# Exploring a minibinder for a MafI family immunity protein

The target was a MafI family immunity protein from Spirosomataceae.

Target sequence: MLQMIMNSLDTDIFDLIFKCSSLGLPEKDSNDARSYLENNERGLAFDTLLTQIYEYDILIDGDIYRQIEAIARELSINAEDYAFITKLIRPNTY

Starting binder sequence: MSEEERRNRAVGREVVPPVLKQARVLVRPRGLDPAFVDQVEAVLNRYVEAGESLGDVVLDEVEGLPENARRKLERFARASFRVFPREA

This is the structural model for those sequences.
Amino acid sequence: MLQMIMNSLDTDIFDLIFKCSSLGLPEKDSNDARSYLENNERGLAFDTLLTQIYEYDILIDGDIYRQIEAIARELSINAEDYAFITKLIRPNTY
Amino acid sequence: MSEEERRNRAVGREVVPPVLKQARVLVRPRGLDPAFVDQVEAVLNRYVEAGESLGDVVLDEVEGLPENARRKLERFARASFRVFPREA
Repeated sequence: MLQMIMNSLDTDIFDLIFKCSSLGLPEKDSNDARSYLENNERGLAFDTLLTQIYEYDILIDGDIYRQIEAIARELSINAEDYAFITKLIRPNTY
Repeated sequence: MSEEERRNRAVGREVVPPVLKQARVLVRPRGLDPAFVDQVEAVLNRYVEAGESLGDVVLDEVEGLPENARRKLERFARASFRVFPREA
């Protein structure tokens, strides 16, 4: 599990970090999340991303939300533990 | 104070703010008492001031904090402390 899923799952989380950074997440938070991931702390990286986009009210689109859902499933994180992020989902205006 | 205790204080001071950010996001959306964040902070600061390792932190003295939230914060604090770079 770790060898194959770590590469794919790690890539998905790195991509999420990049997307959040592009949406305005401060570089310090992006670096912290990346550092956790580089130290095999996928859960901390993911939790850091979600808490910081929530703190900064960074709006996300449905594609990013679906990515969050997919990563949460891979990490066995219950929907109720990230449901707070749904407030950030932009209405479909584009 | 020993060299280990001094290092634990320095690392702990850097770990506390991220843990408190996690605590806010755990309590606020779930409608939990925001005072839990202050209580978590108090426990973390005692570890730091005593030079104790946050890699061993327990938060069970925060009475009334739901167990799943407590375990998540303990795991986050402990992991953050363990992966934090240590001075050579």

All structures and effects on binding described here were predicted by computer rather than measured.

## 1. F76->Q

Replacing F76 in binder helix 3 with glutamine was predicted to be harmless, and the starting design remained the reference. The aromatic ring had rested against target Y36 and L44, whereas glutamine kept only L44. Elsewhere, binder K21 lost its salt bridge to target D29, binder A79 lost contact with L44, and binder R30 gained a hydrogen bond to the target backbone at E80.

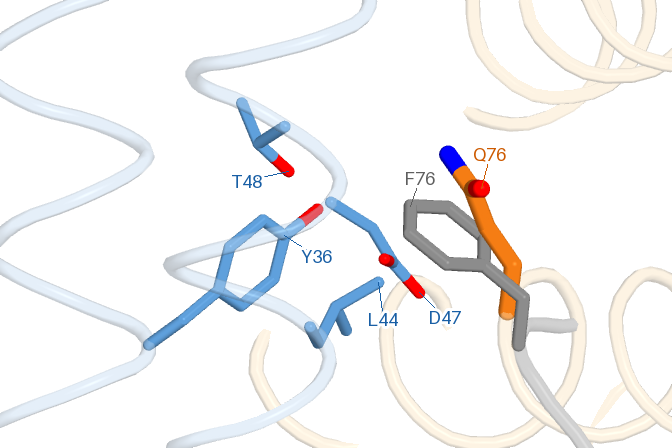
Binder F76->Q, with the old side chain in gray, the new one in orange, and target Y36, L44, D47 and T48 in blue. Here and below, any dashes link polar atoms that lie close in one sampled model; the description keeps to bonds found in a majority of the models.

## 2. F76->S

The F76->S mutant ranked about level with the reference and was not kept. The small serine only grazed target Y36 and L44, and the links from binder K21 to target D29 and from binder Q22 to target T51 disappeared. Neither the ring nor these two polar contacts seemed essential in this background.

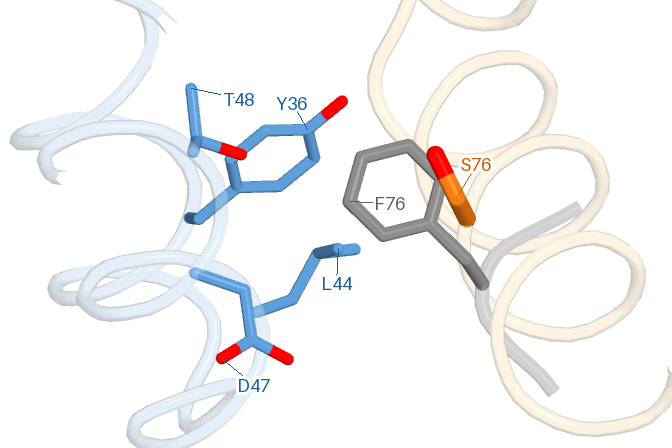
Binder F76->S beside target Y36, L44, D47 and T48.

## 3. K21->Y

In binder helix 1, K21->Y was predicted to diminish binding and was set aside. Lysine had formed a salt bridge with target D29 and a hydrogen bond with target Q52, but the mutant could not be placed reliably. Because the salt bridge had been lost before without penalty, the missing Q52 bond or the bulk of tyrosine may have contributed.

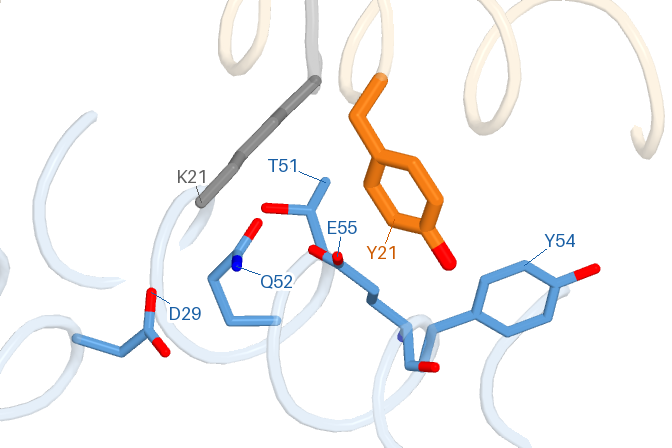
Binder K21->Y with target D29, Q52 and nearby residues.

## 4. F76->T

Predicted affinity hardly moved with F76->T, so the reference stayed. Like glutamine, threonine touched target L44 but gave up Y36. Binder A79 again lost L44, while binder R30 bonded to the backbone of target E80. Three polar side chains had now stood in for phenylalanine, suggesting a tolerant position.

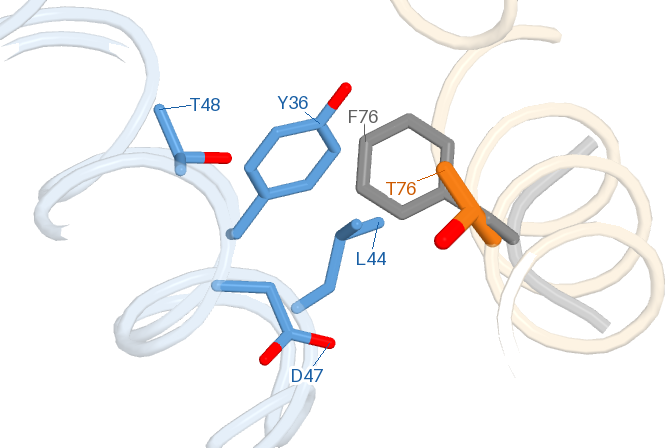
Binder F76->T near target Y36, L44, D47 and T48.

## 5. P18->H and P29->H

The double mutant P18->H and P29->H ranked far higher and became the reference. Binder P18 had scarcely reached target Y36, whereas H18 made a hydrogen bond to it. Further along helix 1, P29 had lain against target Y54 and F84, and H29 retained F84.

The new bond may have helped, as may the removal of two prolines, which lack the backbone NH needed for regular helical hydrogen bonding. Neither replacement was tested alone, so the gain belonged to the pair.

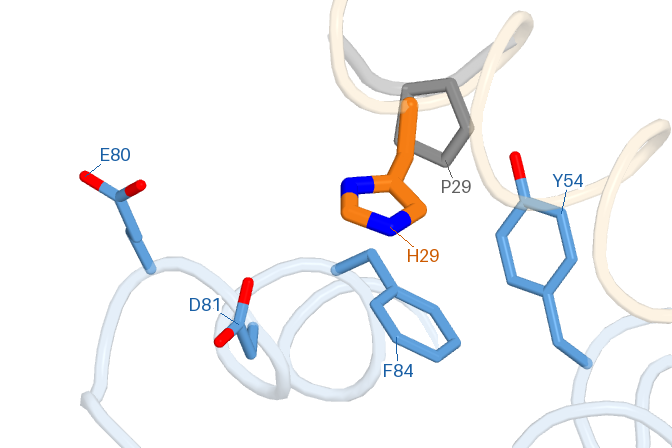
Binder P29->H with target Y54, E80, D81 and F84.

## 6. H18->Q and V25->Y

Together, H18->Q and V25->Y were predicted to be very harmful and were discarded. Glutamine lost the hydrogen bond to target Y36, merely brushing it and target K28 and D32. Binder V25 had nestled among target T51, Y54 and F84. Tyrosine kept the first two and hydrogen-bonded to target E55, while binder R28 lost its salt bridge to that residue. The larger ring may have displaced a useful interaction, although its effect could not be separated from that of Q18.

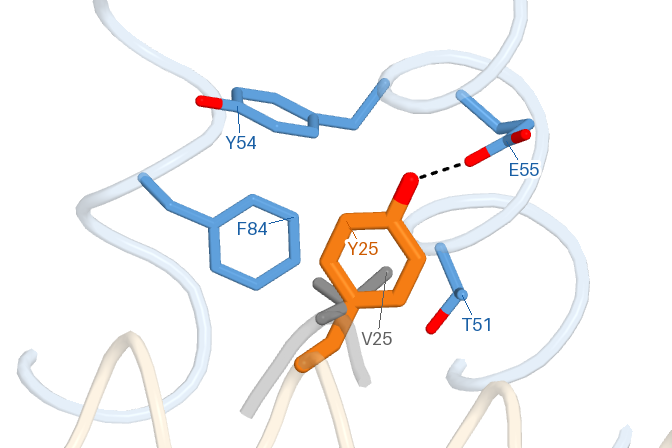
Binder V25->Y among target T51, Y54, E55 and F84.

## 7. V25->E

With V25->E alone, predicted affinity decreased sharply, and valine was retained. No trustworthy arrangement of the complex emerged, leaving the new contacts unknown. A plausible explanation was that glutamate brought a charge into the largely nonpolar contact with target T51, Y54 and F84. Burying a carboxylate is costly, and nearby target E55 carried the same charge.

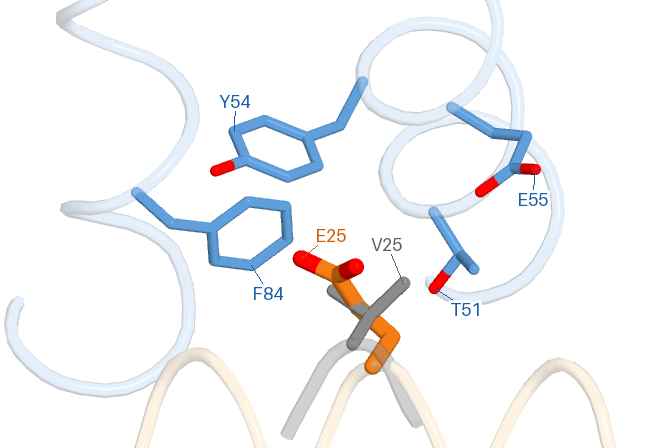
Binder V25->E with target T51, Y54, E55 and F84.

## 8. A79->L

The helix 3 replacement A79->L was predicted to boost binding greatly and was carried forward. Alanine had touched only target L44, whereas leucine spanned L44 and E41. Binder R86 also came to rest against target N39, although binder V25 lost target F84. The longer side chain probably filled space that a methyl group had left open. Even a charged residue such as glutamate offers methylene groups for this kind of packing.

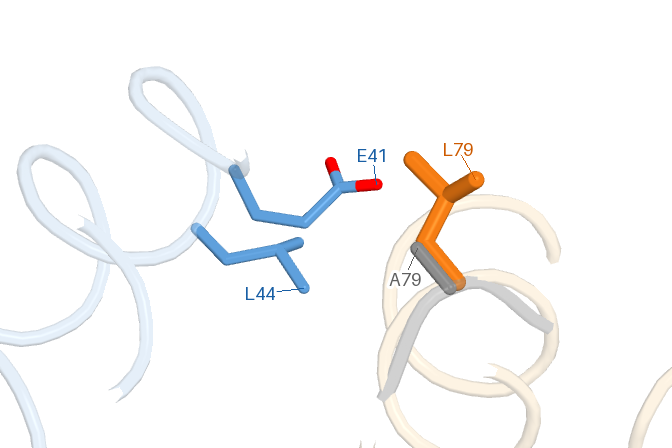
Binder A79->L beside target E41 and L44.

## 9. P85->R

The P85->R mutant ranked higher and took over as the reference. Neither proline nor arginine made a lasting contact with the target, but their neighbors in helix 3 changed. Binder R86 traded its packing against target N39 for a hydrogen bond to that residue's backbone, and binder E87 also gained a hydrogen bond to N39. The benefit therefore looked indirect, perhaps because removing proline let the end of the helix settle differently.

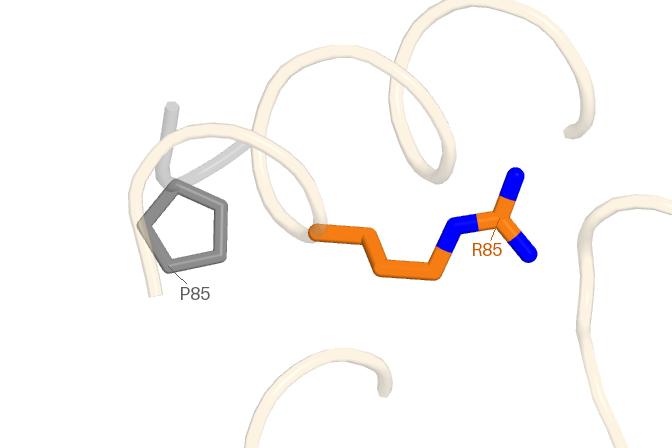
Binder P85->R, with the old binder overlaid on the new pose and no target residue close enough to draw.

## 10. F76->G and E87->A

Combining F76->G with E87->A was predicted to diminish binding severely, and neither was kept. Binder F76 had covered target Y36, L44 and D47, and binder E87 had bonded to target N39. The mutant's placement was too uncertain to assign contacts. Since serine had been tolerated at position 76 in the starting design, glycine's tendency to destabilize helices was one suspect, but removing the E87 carboxylate could also have mattered.

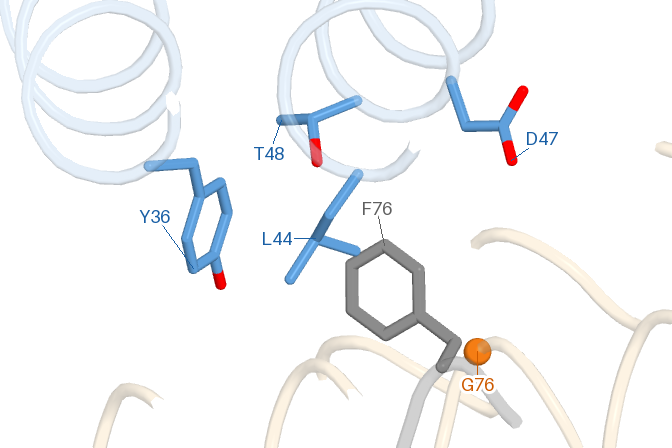
Binder F76->G with target Y36, L44, D47 and T48.

## 11. H29->M and R86->L

The mutant carrying H29->M and R86->L ranked far lower, leaving the reference unchanged. Methionine kept histidine's contact with target F84 but lost Y54. Leucine could not reproduce arginine's hydrogen bond to the backbone of target N39 and found no stable partner. A new salt bridge from binder R82 to target E41 and a hydrogen bond from binder E87 to target S35 apparently did not compensate. Either replacement, or both, could have caused the drop.

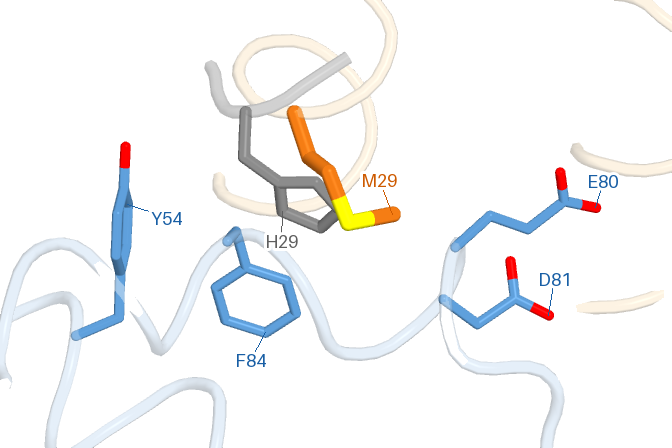
Binder H29->M near target Y54, E80, D81 and F84.

## 12. S80->F

S80->F, in helix 3, was predicted to be harmful and was dropped. Serine had both touched and hydrogen-bonded to target Y36. Phenylalanine spread across target Y36, L44 and T48, and binder R82 and R86 gained salt bridges to target E41. However, the serine's bond vanished, and binder H18 lost its own bond to Y36 along with its packing against target D32 and Y36. The added bulk seemed to disrupt a polar arrangement worth more than the extra contacts.

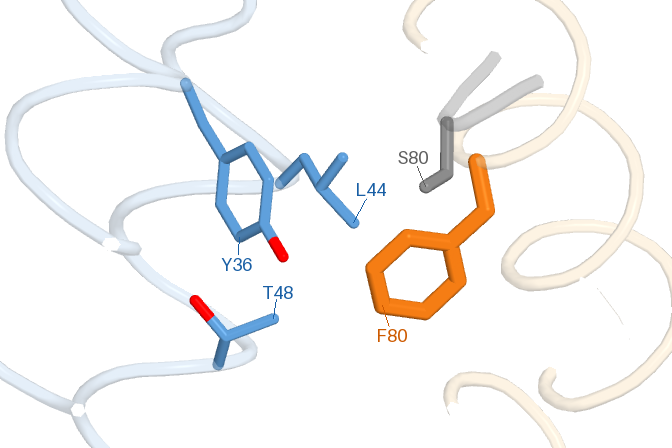
Binder S80->F with target Y36, L44 and T48.

## 13. R30->K

The helix 1 replacement R30->K left predicted affinity essentially unchanged and was not adopted. Arginine had formed a salt bridge with target D81, while lysine kept the positive charge without any persistent target contact. That bridge probably contributed little, as often happens when water competes for charged groups.

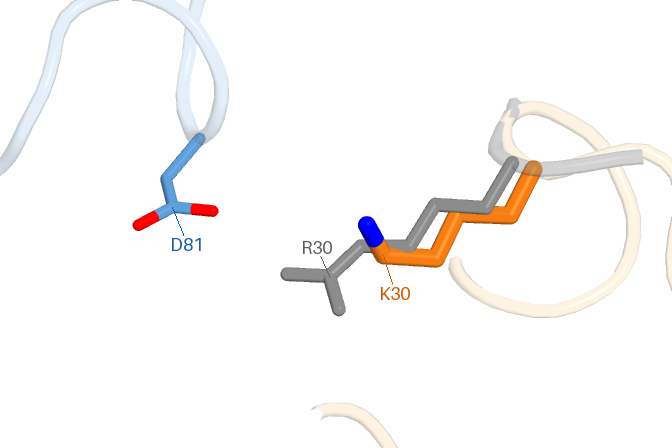
Binder R30->K and target D81.

## 14. V25->S and H29->M

Predicted affinity decreased steeply when V25->S was paired with H29->M, so the reference stood. Binder V25 had contacted target T51 and Y54, and binder H29 had contacted target Y54 and F84. The mutant gave no dependable model of the complex. Weakened packing around Y54 was a reasonable guess, but H29->M was never tried alone, and its presence in two low-ranking pairs did not establish it as the cause.

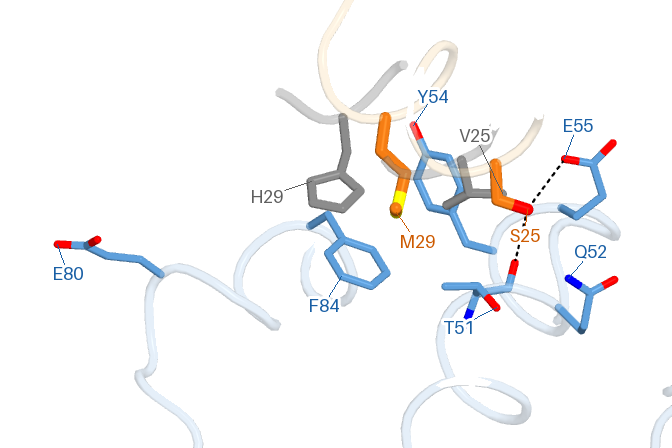
Binder V25->S and H29->M with target T51, Y54, F84 and surrounding residues.

## 15. V83->Y

V83->Y, in helix 3, ranked lower and was not retained. Valine had fitted against target Y36, N39 and E41. Tyrosine kept these and added packing and a hydrogen bond with target S35, while binder R82 and R86 formed salt bridges to E41. Yet binder H18 and F76 both lost their packing against Y36, and H18 also lost target D32. As with S80->F, a large ring appeared to crowd the residues gathered around Y36.

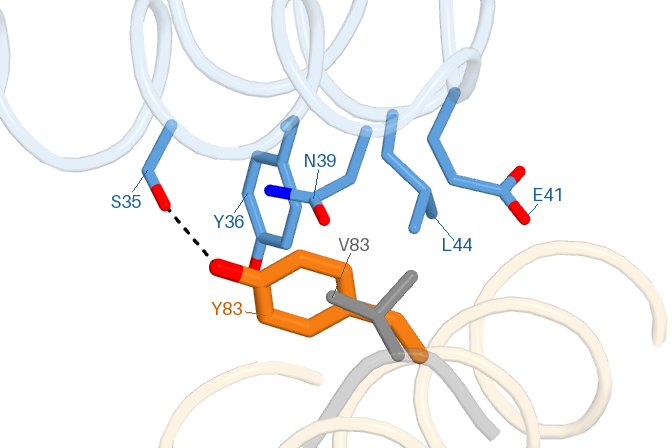
Binder V83->Y among target S35, Y36, N39, E41 and L44.

## 16. E87->D

Shortening the side chain with E87->D was predicted to be harmless, and the reference kept glutamate. Aspartate preserved the charge but only skimmed target N39, losing the hydrogen bond. That bond thus seemed dispensable, which pointed more toward glycine in the earlier F76->G and E87->A pair without settling the question.

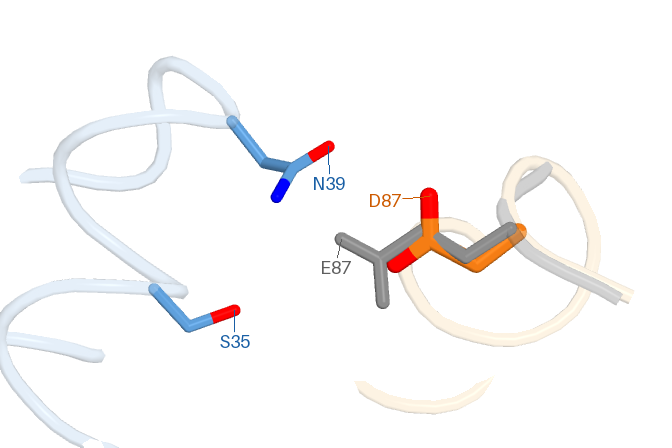
Binder E87->D near target S35 and N39.

## 17. L79->K

The L79->K mutant ranked about the same as the reference, so leucine stayed. Lysine maintained the packing against target E41 and L44 and added a salt bridge to E41. Its hydrocarbon stem probably did leucine's job, with the charge bringing no evident net benefit. Across alanine, leucine and lysine, reach seemed to be what mattered.

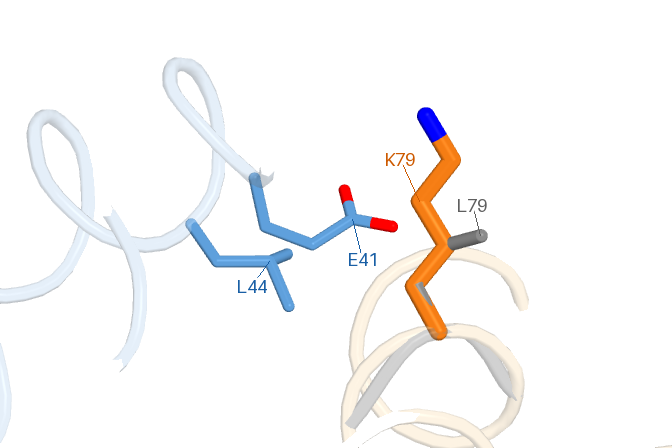
Binder L79->K beside target E41 and L44.

## The final design and what the target favored

The best design carried P18->H, P29->H, A79->L and P85->R. It ranked far higher than the start, and its interface was predicted with confidence.

Final binder sequence: MSEEERRNRAVGREVVPHVLKQARVLVRHRGLDPAFVDQVEAVLNRYVEAGESLGDVVLDEVEGLPENARRKLERFARLSFRVFRREA

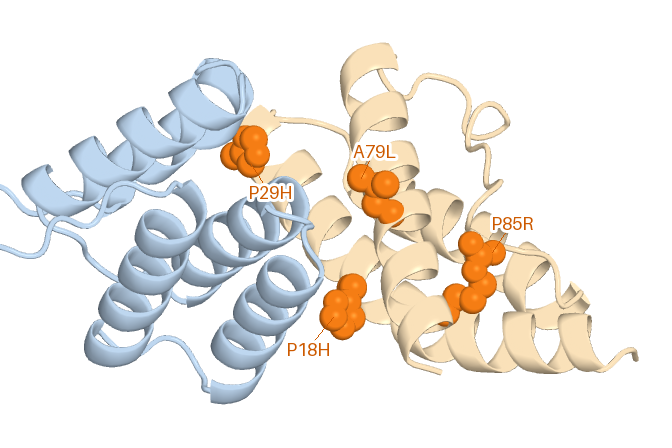
The final complex, with the target in pale blue, the binder in pale orange, and side chains that differ from the start as orange spheres.

On binder helix 1, the predictions favored a compact nonpolar residue at position 25 against target T51 and Y54. They also favored histidines over prolines at 18 and 29, judged as a pair, with H18 bonding to target Y36 and H29 lying against target Y54 and F84. Binder K21, R28 and R30, together with K72 on helix 3, supplied positive charges opposite target D29, E55, D81 and D47, respectively. Lysine was preferred to tyrosine at 21, although the bridges to D29 and D81 could each be lost with little predicted cost.

On helix 3, the predictions favored a side chain at 79 long enough to span target E41 and L44, a small hydrogen-bonding residue at 80, a compact nonpolar one at 83, and arginine over proline at 85. Binder R86 bonded to the backbone of target N39, though its contribution was not isolated. Position 76 accepted several polar residues in the starting design, and 87 accepted either acidic residue.

The predictions argued against a negative charge at binder position 25 and, less certainly, glycine at 76. They also disfavored large aromatic residues at 80 and 83, which gained contacts of their own while their neighbors lost contacts with target Y36.